Fitting a nanobody to an acidic helical surface

A surface crowded with aspartate and glutamate poses a chemical problem: covering a carboxylate strips away water that a binder must somehow compensate for. This site, on a DUF4351 domain-containing protein from Cyanophyceae, mixed such acids with hydrophobic side chains, mostly along helices. Every structure and outcome here was computed, and none was tested experimentally.

Target: MRESVIYQDIRESGKAQGREEGRREEAVSLILRLLNRRLGEISSTLSQQIQELSLEQLETLGEALLDFTSLTDLTTWLSEIET

Starting nanobody: QVQLQESGGGLVMTGGSLRLSCAVSGRTYSISAIAWFRQAPGKEREFVSGMKWFGGSTYSADSVKDRFTISRDKTKNTVYLQMNSLKPEDTAVYYCAASVHYSTTISPSEDDYDYWGQGTQVTVSS

Numbering ran sequentially along each chain, without an antibody scheme. In the binder's CDR1 loop, R27 formed a salt bridge with target E56, T28 hydrogen-bonded to target E80, and Y29 spanned several helical residues. In CDR2, F54 lay against target F68, D73, T76 and W77. In CDR3, Y102 covered target E63, L66 and D67, hydrogen-bonding to the last. This design served as the first lead.

The predicted effect of F54→L with Y102→R on binding was strongly negative. Two aromatic rings left the interface together, and the mutant could not be placed reliably, so no contacts explained the loss.

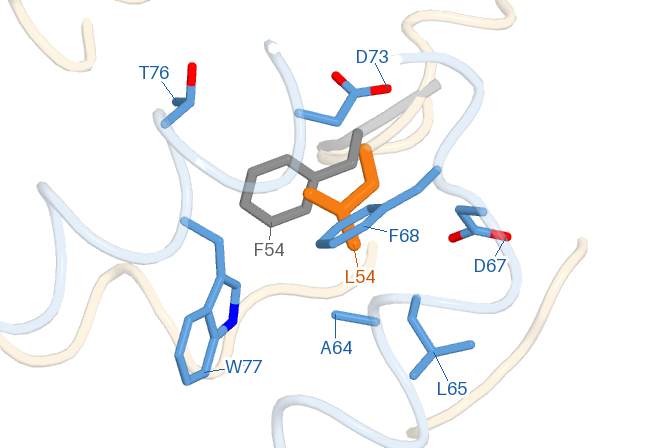
F54→L overlaid on the lead's pose near target F68 and W77, with the old side chain gray, the new one orange and target residues blue. These views use one predicted model apiece and draw its polar contacts as dashes; the text counts only contacts that most of the models share.

Given T28→R, the mutant was expected to fall far short of the current lead. Arginine might seem a natural partner for target E80, but it only grazed the acid that threonine had hydrogen-bonded. Binder Y29 also lost its bond to target E56, and binder Y102 its packing against target D67.

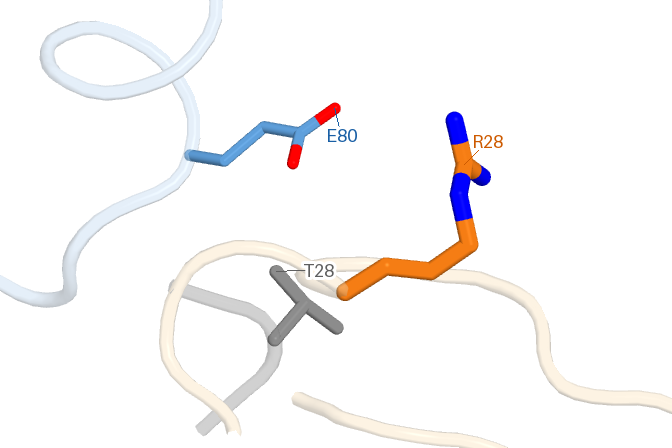
T28→R beside target E80.

With Y29→F and D114→I, affinity was predicted to fall. Phenylalanine kept tyrosine's contacts with target T60, W77, E80 and I81, but lost Q57 and the hydrogen bond to E56. Binder position 114, in CDR3, made no lasting contact either way, though its change may still have contributed.

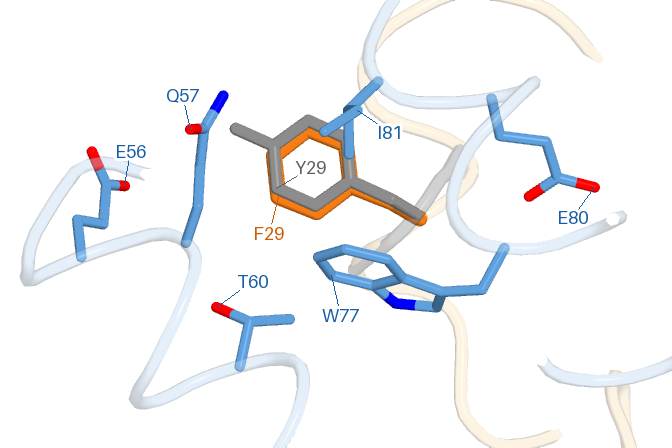
Y29→F among target E56, T60 and W77.

When introduced alone, Y29→K impaired modelled binding. Lysine hydrogen-bonded to the target backbone at W77, L78 and E80, and binder R27 gained a salt bridge to target E82. These additions apparently did not repay the lost contacts with target E56, Q57, T60 and I81.

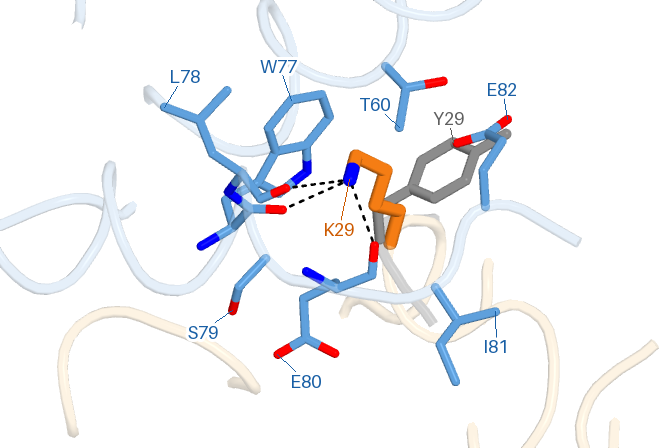
Y29→K near target W77, L78, E80 and E82.

Compared with the current lead, the Y102→V mutant showed a loss of predicted affinity. Valine reached target E63 but neither L66 nor D67, suggesting that it was too short for this patch.

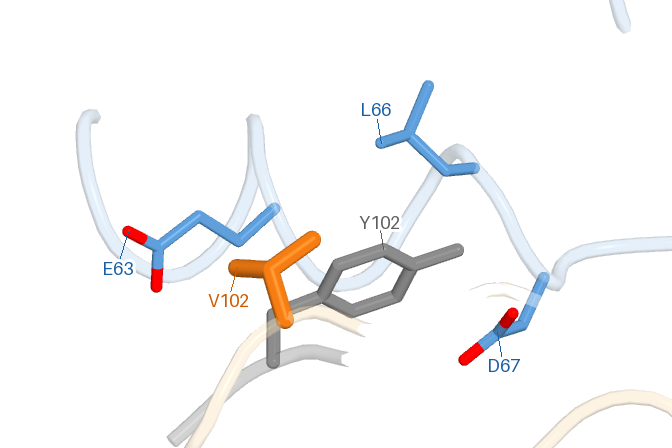
Y102→V beside target E63, L66 and D67.

The computed effect of T28→H with Y102→N was strongly negative. Both original side chains had hydrogen-bonded to target acids, but no dependable pose emerged for their replacements, and neither change could be singled out.

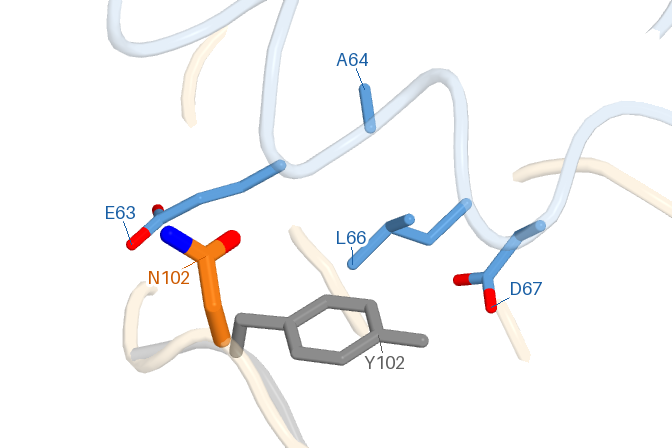
Y102→N overlaid on the lead's pose near target E63, L66 and D67.

Given Y29→F and F54→L, the mutant was expected to bind far more weakly than the current lead. The pair removed a hydroxyl and a ring from two residues touching target W77. Its placement was too uncertain to show which contacts survived.

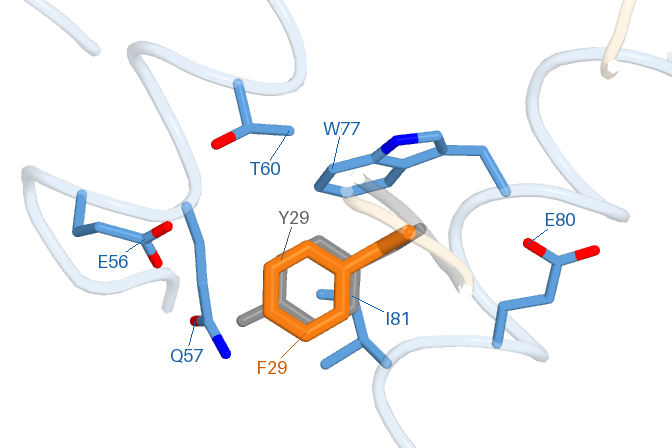
Y29→F overlaid on the lead's pose near target E56 and W77.

With Y29→I and Y102→F, predicted affinity fell sharply. Isoleucine held target W77, E80 and I81 but gave up E56, Q57 and T60, while phenylalanine kept target E63 and L66 but lost D67. Both changes shed polar partners, so hydrophobic contact alone seemed insufficient.

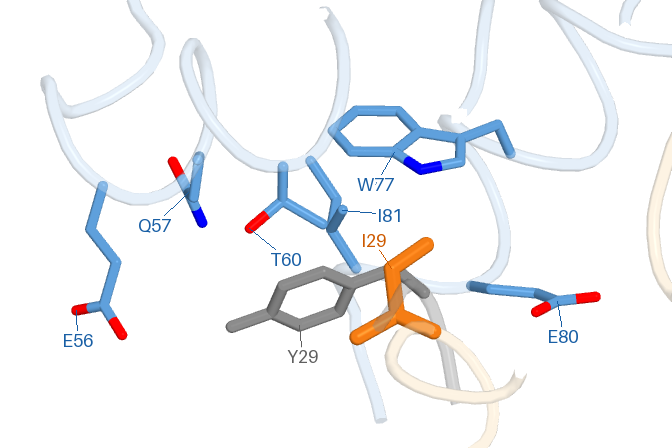
Y29→I among target T60, W77 and I81.

Introduced by itself, Y102→K greatly impaired modelled binding. Lysine formed a salt bridge with target E63 but left L66 and D67. Pairing one charge appeared a poor substitute for tyrosine's broad face and hydroxyl.

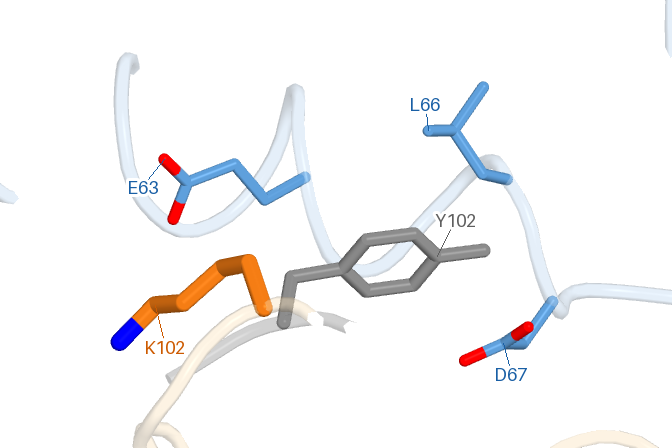
Y102→K beside target E63, L66 and D67.

Compared with the current lead, the mutant carrying Y29→W and S30→R showed a gain in predicted affinity, and it became the new lead. Tryptophan replaced the hydrogen bond to target E56 with packing and kept Q57, T60, W77, E80 and I81, along with the backbone bond to W77. The neighboring arginine only brushed target E56 and T60, much as serine had brushed T60, while binder K74 gained contact with target T76. The larger ring plausibly covered the patch better, but the two changes were never separated.

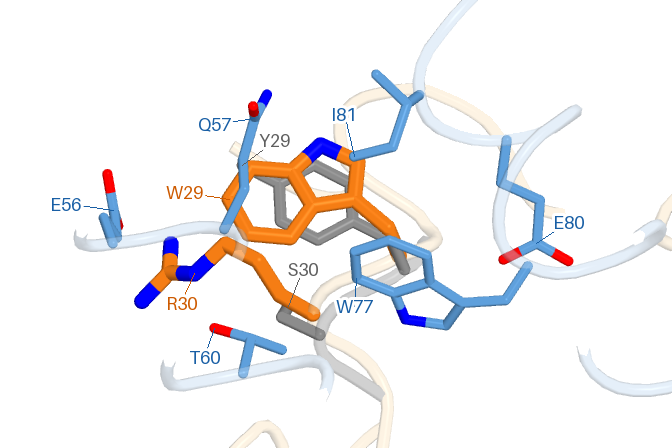
Y29→W and S30→R near target E56, T60, W77 and I81.

The predicted effect of F54→Q on this lead was strongly negative. Glutamine retained only target F68, the binder shifted, and its Y102 lost hold of target D67. A flexible amide probably could not replace a ring against the target's aromatics.

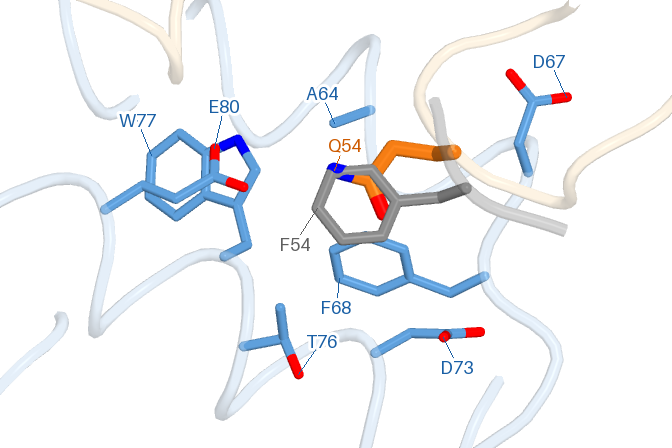
F54→Q near target F68, D73 and W77.

Given T28→A, the mutant was expected to surpass the current lead in binding, and the change was carried forward. Alanine rested against target E80 instead of hydrogen-bonding to it, and binder F54 gained contact with target D67. The bond was apparently dispensable, and a smaller side chain may have allowed a closer fit.

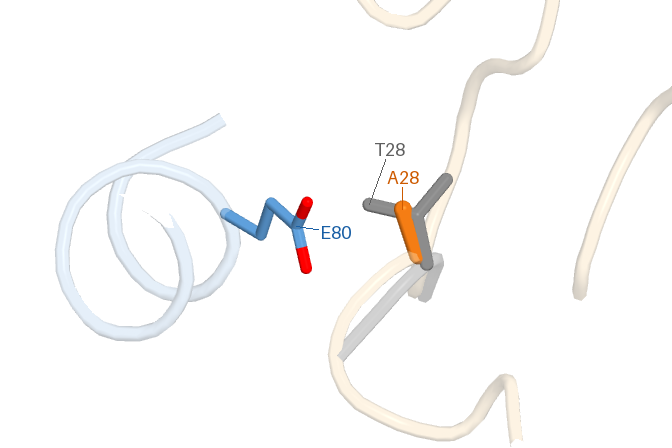
T28→A beside target E80.

With F54→N, affinity was predicted to drop steeply. Asparagine kept none of the ring's contacts, the pose moved, and binder R27 lost its salt bridge to target E56. As with glutamine, this suggested that the ring helped position the whole nanobody.

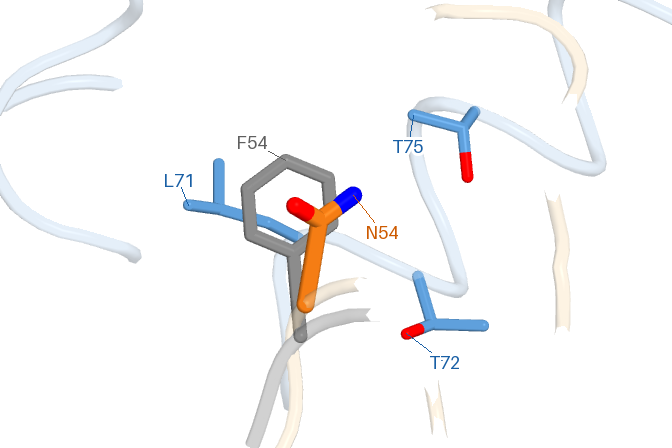
F54→N near target L71, T72 and T75, with the earlier binder overlaid on the new pose.

When introduced into the current lead, R27→K had essentially no effect on modelled binding and was not kept. Lysine made no persistent contact, so arginine's salt bridge to target E56 seemed to contribute little.

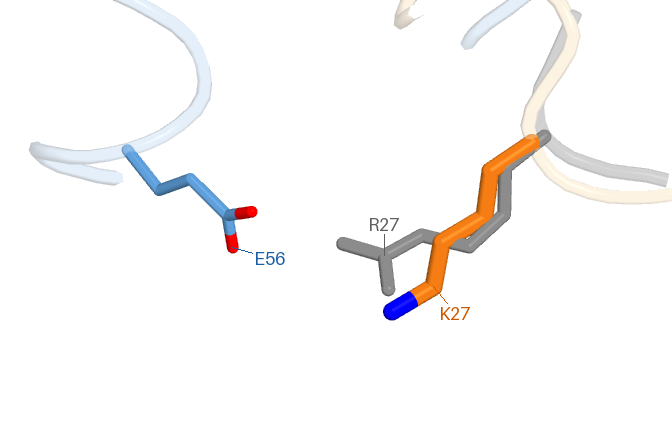
R27→K near target E56.

Compared with the current lead, the mutant carrying G26→I and Y102→G showed a large loss of predicted affinity. Binder G26, in CDR1, had only skimmed target T83, whereas Y102 had covered three residues. Removing the ring was a plausible cause, but the paired changes and an unresolved pose left that open.

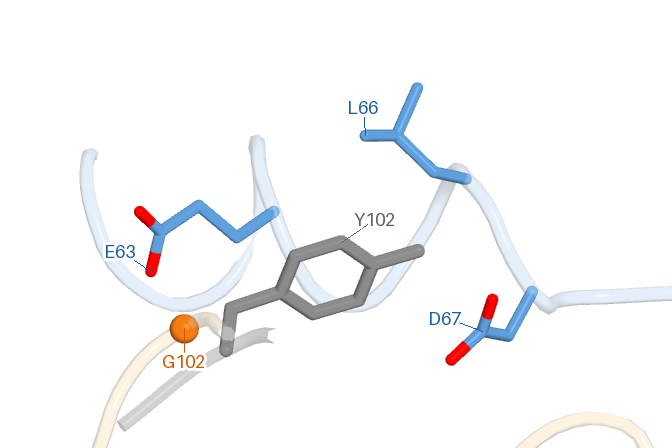
Y102→G overlaid on the lead's pose near target E63, L66 and D67.

The computed effect of W29→L was strongly negative. Like isoleucine earlier, leucine touched target W77, E80 and I81 but missed E56, Q57 and T60, apparently lacking the ring's span. Binder A28 also lost target E80, and binder F54 lost target D67.

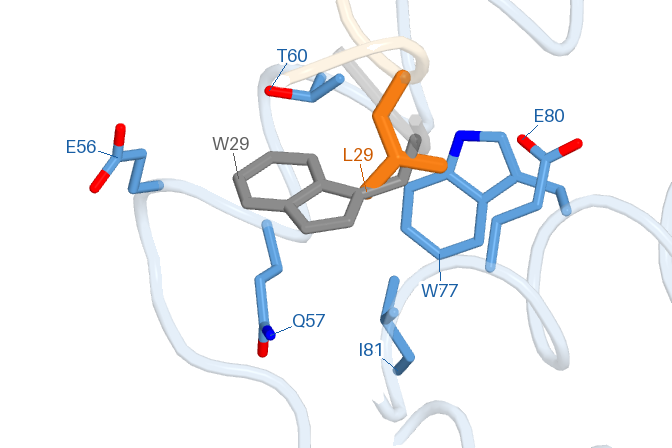
W29→L among target E56, T60, W77 and I81.

Given F54→I and G55→S, the mutant was expected to fall short of the current lead. Isoleucine gained target A64 but lost T76 and W77, while the adjacent serine, like glycine, made only glancing contact. The lost packing may have mattered, though neither change was tested alone.

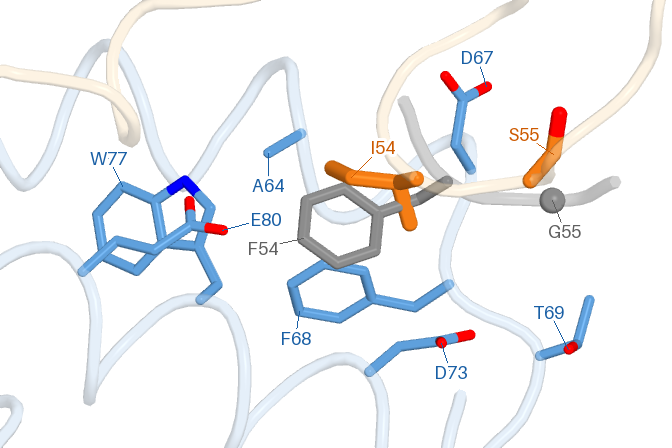
F54→I and G55→S near target A64, D67, F68 and D73.

With R30→V and F54→M, predicted affinity fell. Valine, like arginine, scarcely met target T60. Methionine kept target F68, D73 and W77 but lost D67 and T76, hinting that a flexible chain covered less than a ring, although the loss of arginine's charge could also have counted.

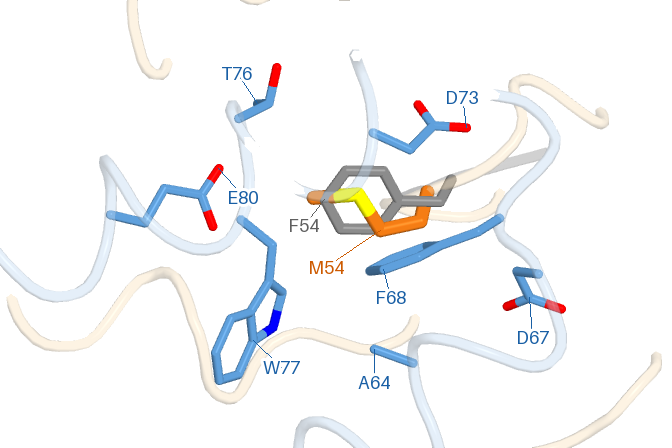
F54→M among target D67, F68, T76 and W77.

The best design therefore carried T28→A, Y29→W and S30→R. It was predicted to bind far better than the starting nanobody, with a confidently modelled interface.

Final nanobody: QVQLQESGGGLVMTGGSLRLSCAVSGRAWRISAIAWFRQAPGKEREFVSGMKWFGGSTYSADSVKDRFTISRDKTKNTVYLQMNSLKPEDTAVYYCAASVHYSTTISPSEDDYDYWGQGTQVTVSS

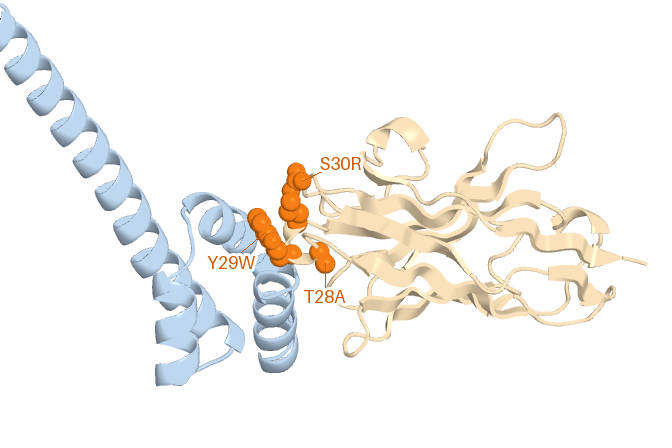
The final complex, with the target pale blue, the binder pale orange and the side chains changed by T28→A, Y29→W and S30→R as orange spheres.

For all this target's acidity, the predictions favored three aromatic anchors on the binder. Position 29 suited a broad ring spanning target E56 to I81, with tryptophan faring best in the company of R30. Position 54 suited phenylalanine against target F68 and W77, and position 102 suited tyrosine, covering target L66 while hydrogen-bonding to D67. At position 28, a small alanine was preferred.

Around these, binder K52, R72 and K74 paired with target D67, E80 and D73, respectively, and binder W53 hydrogen-bonded to E80, though none of the four was varied. The predictions argued against arginine at position 28 and against trading an anchor ring for an aliphatic, amide or positively charged side chain, even when the trade created a salt bridge.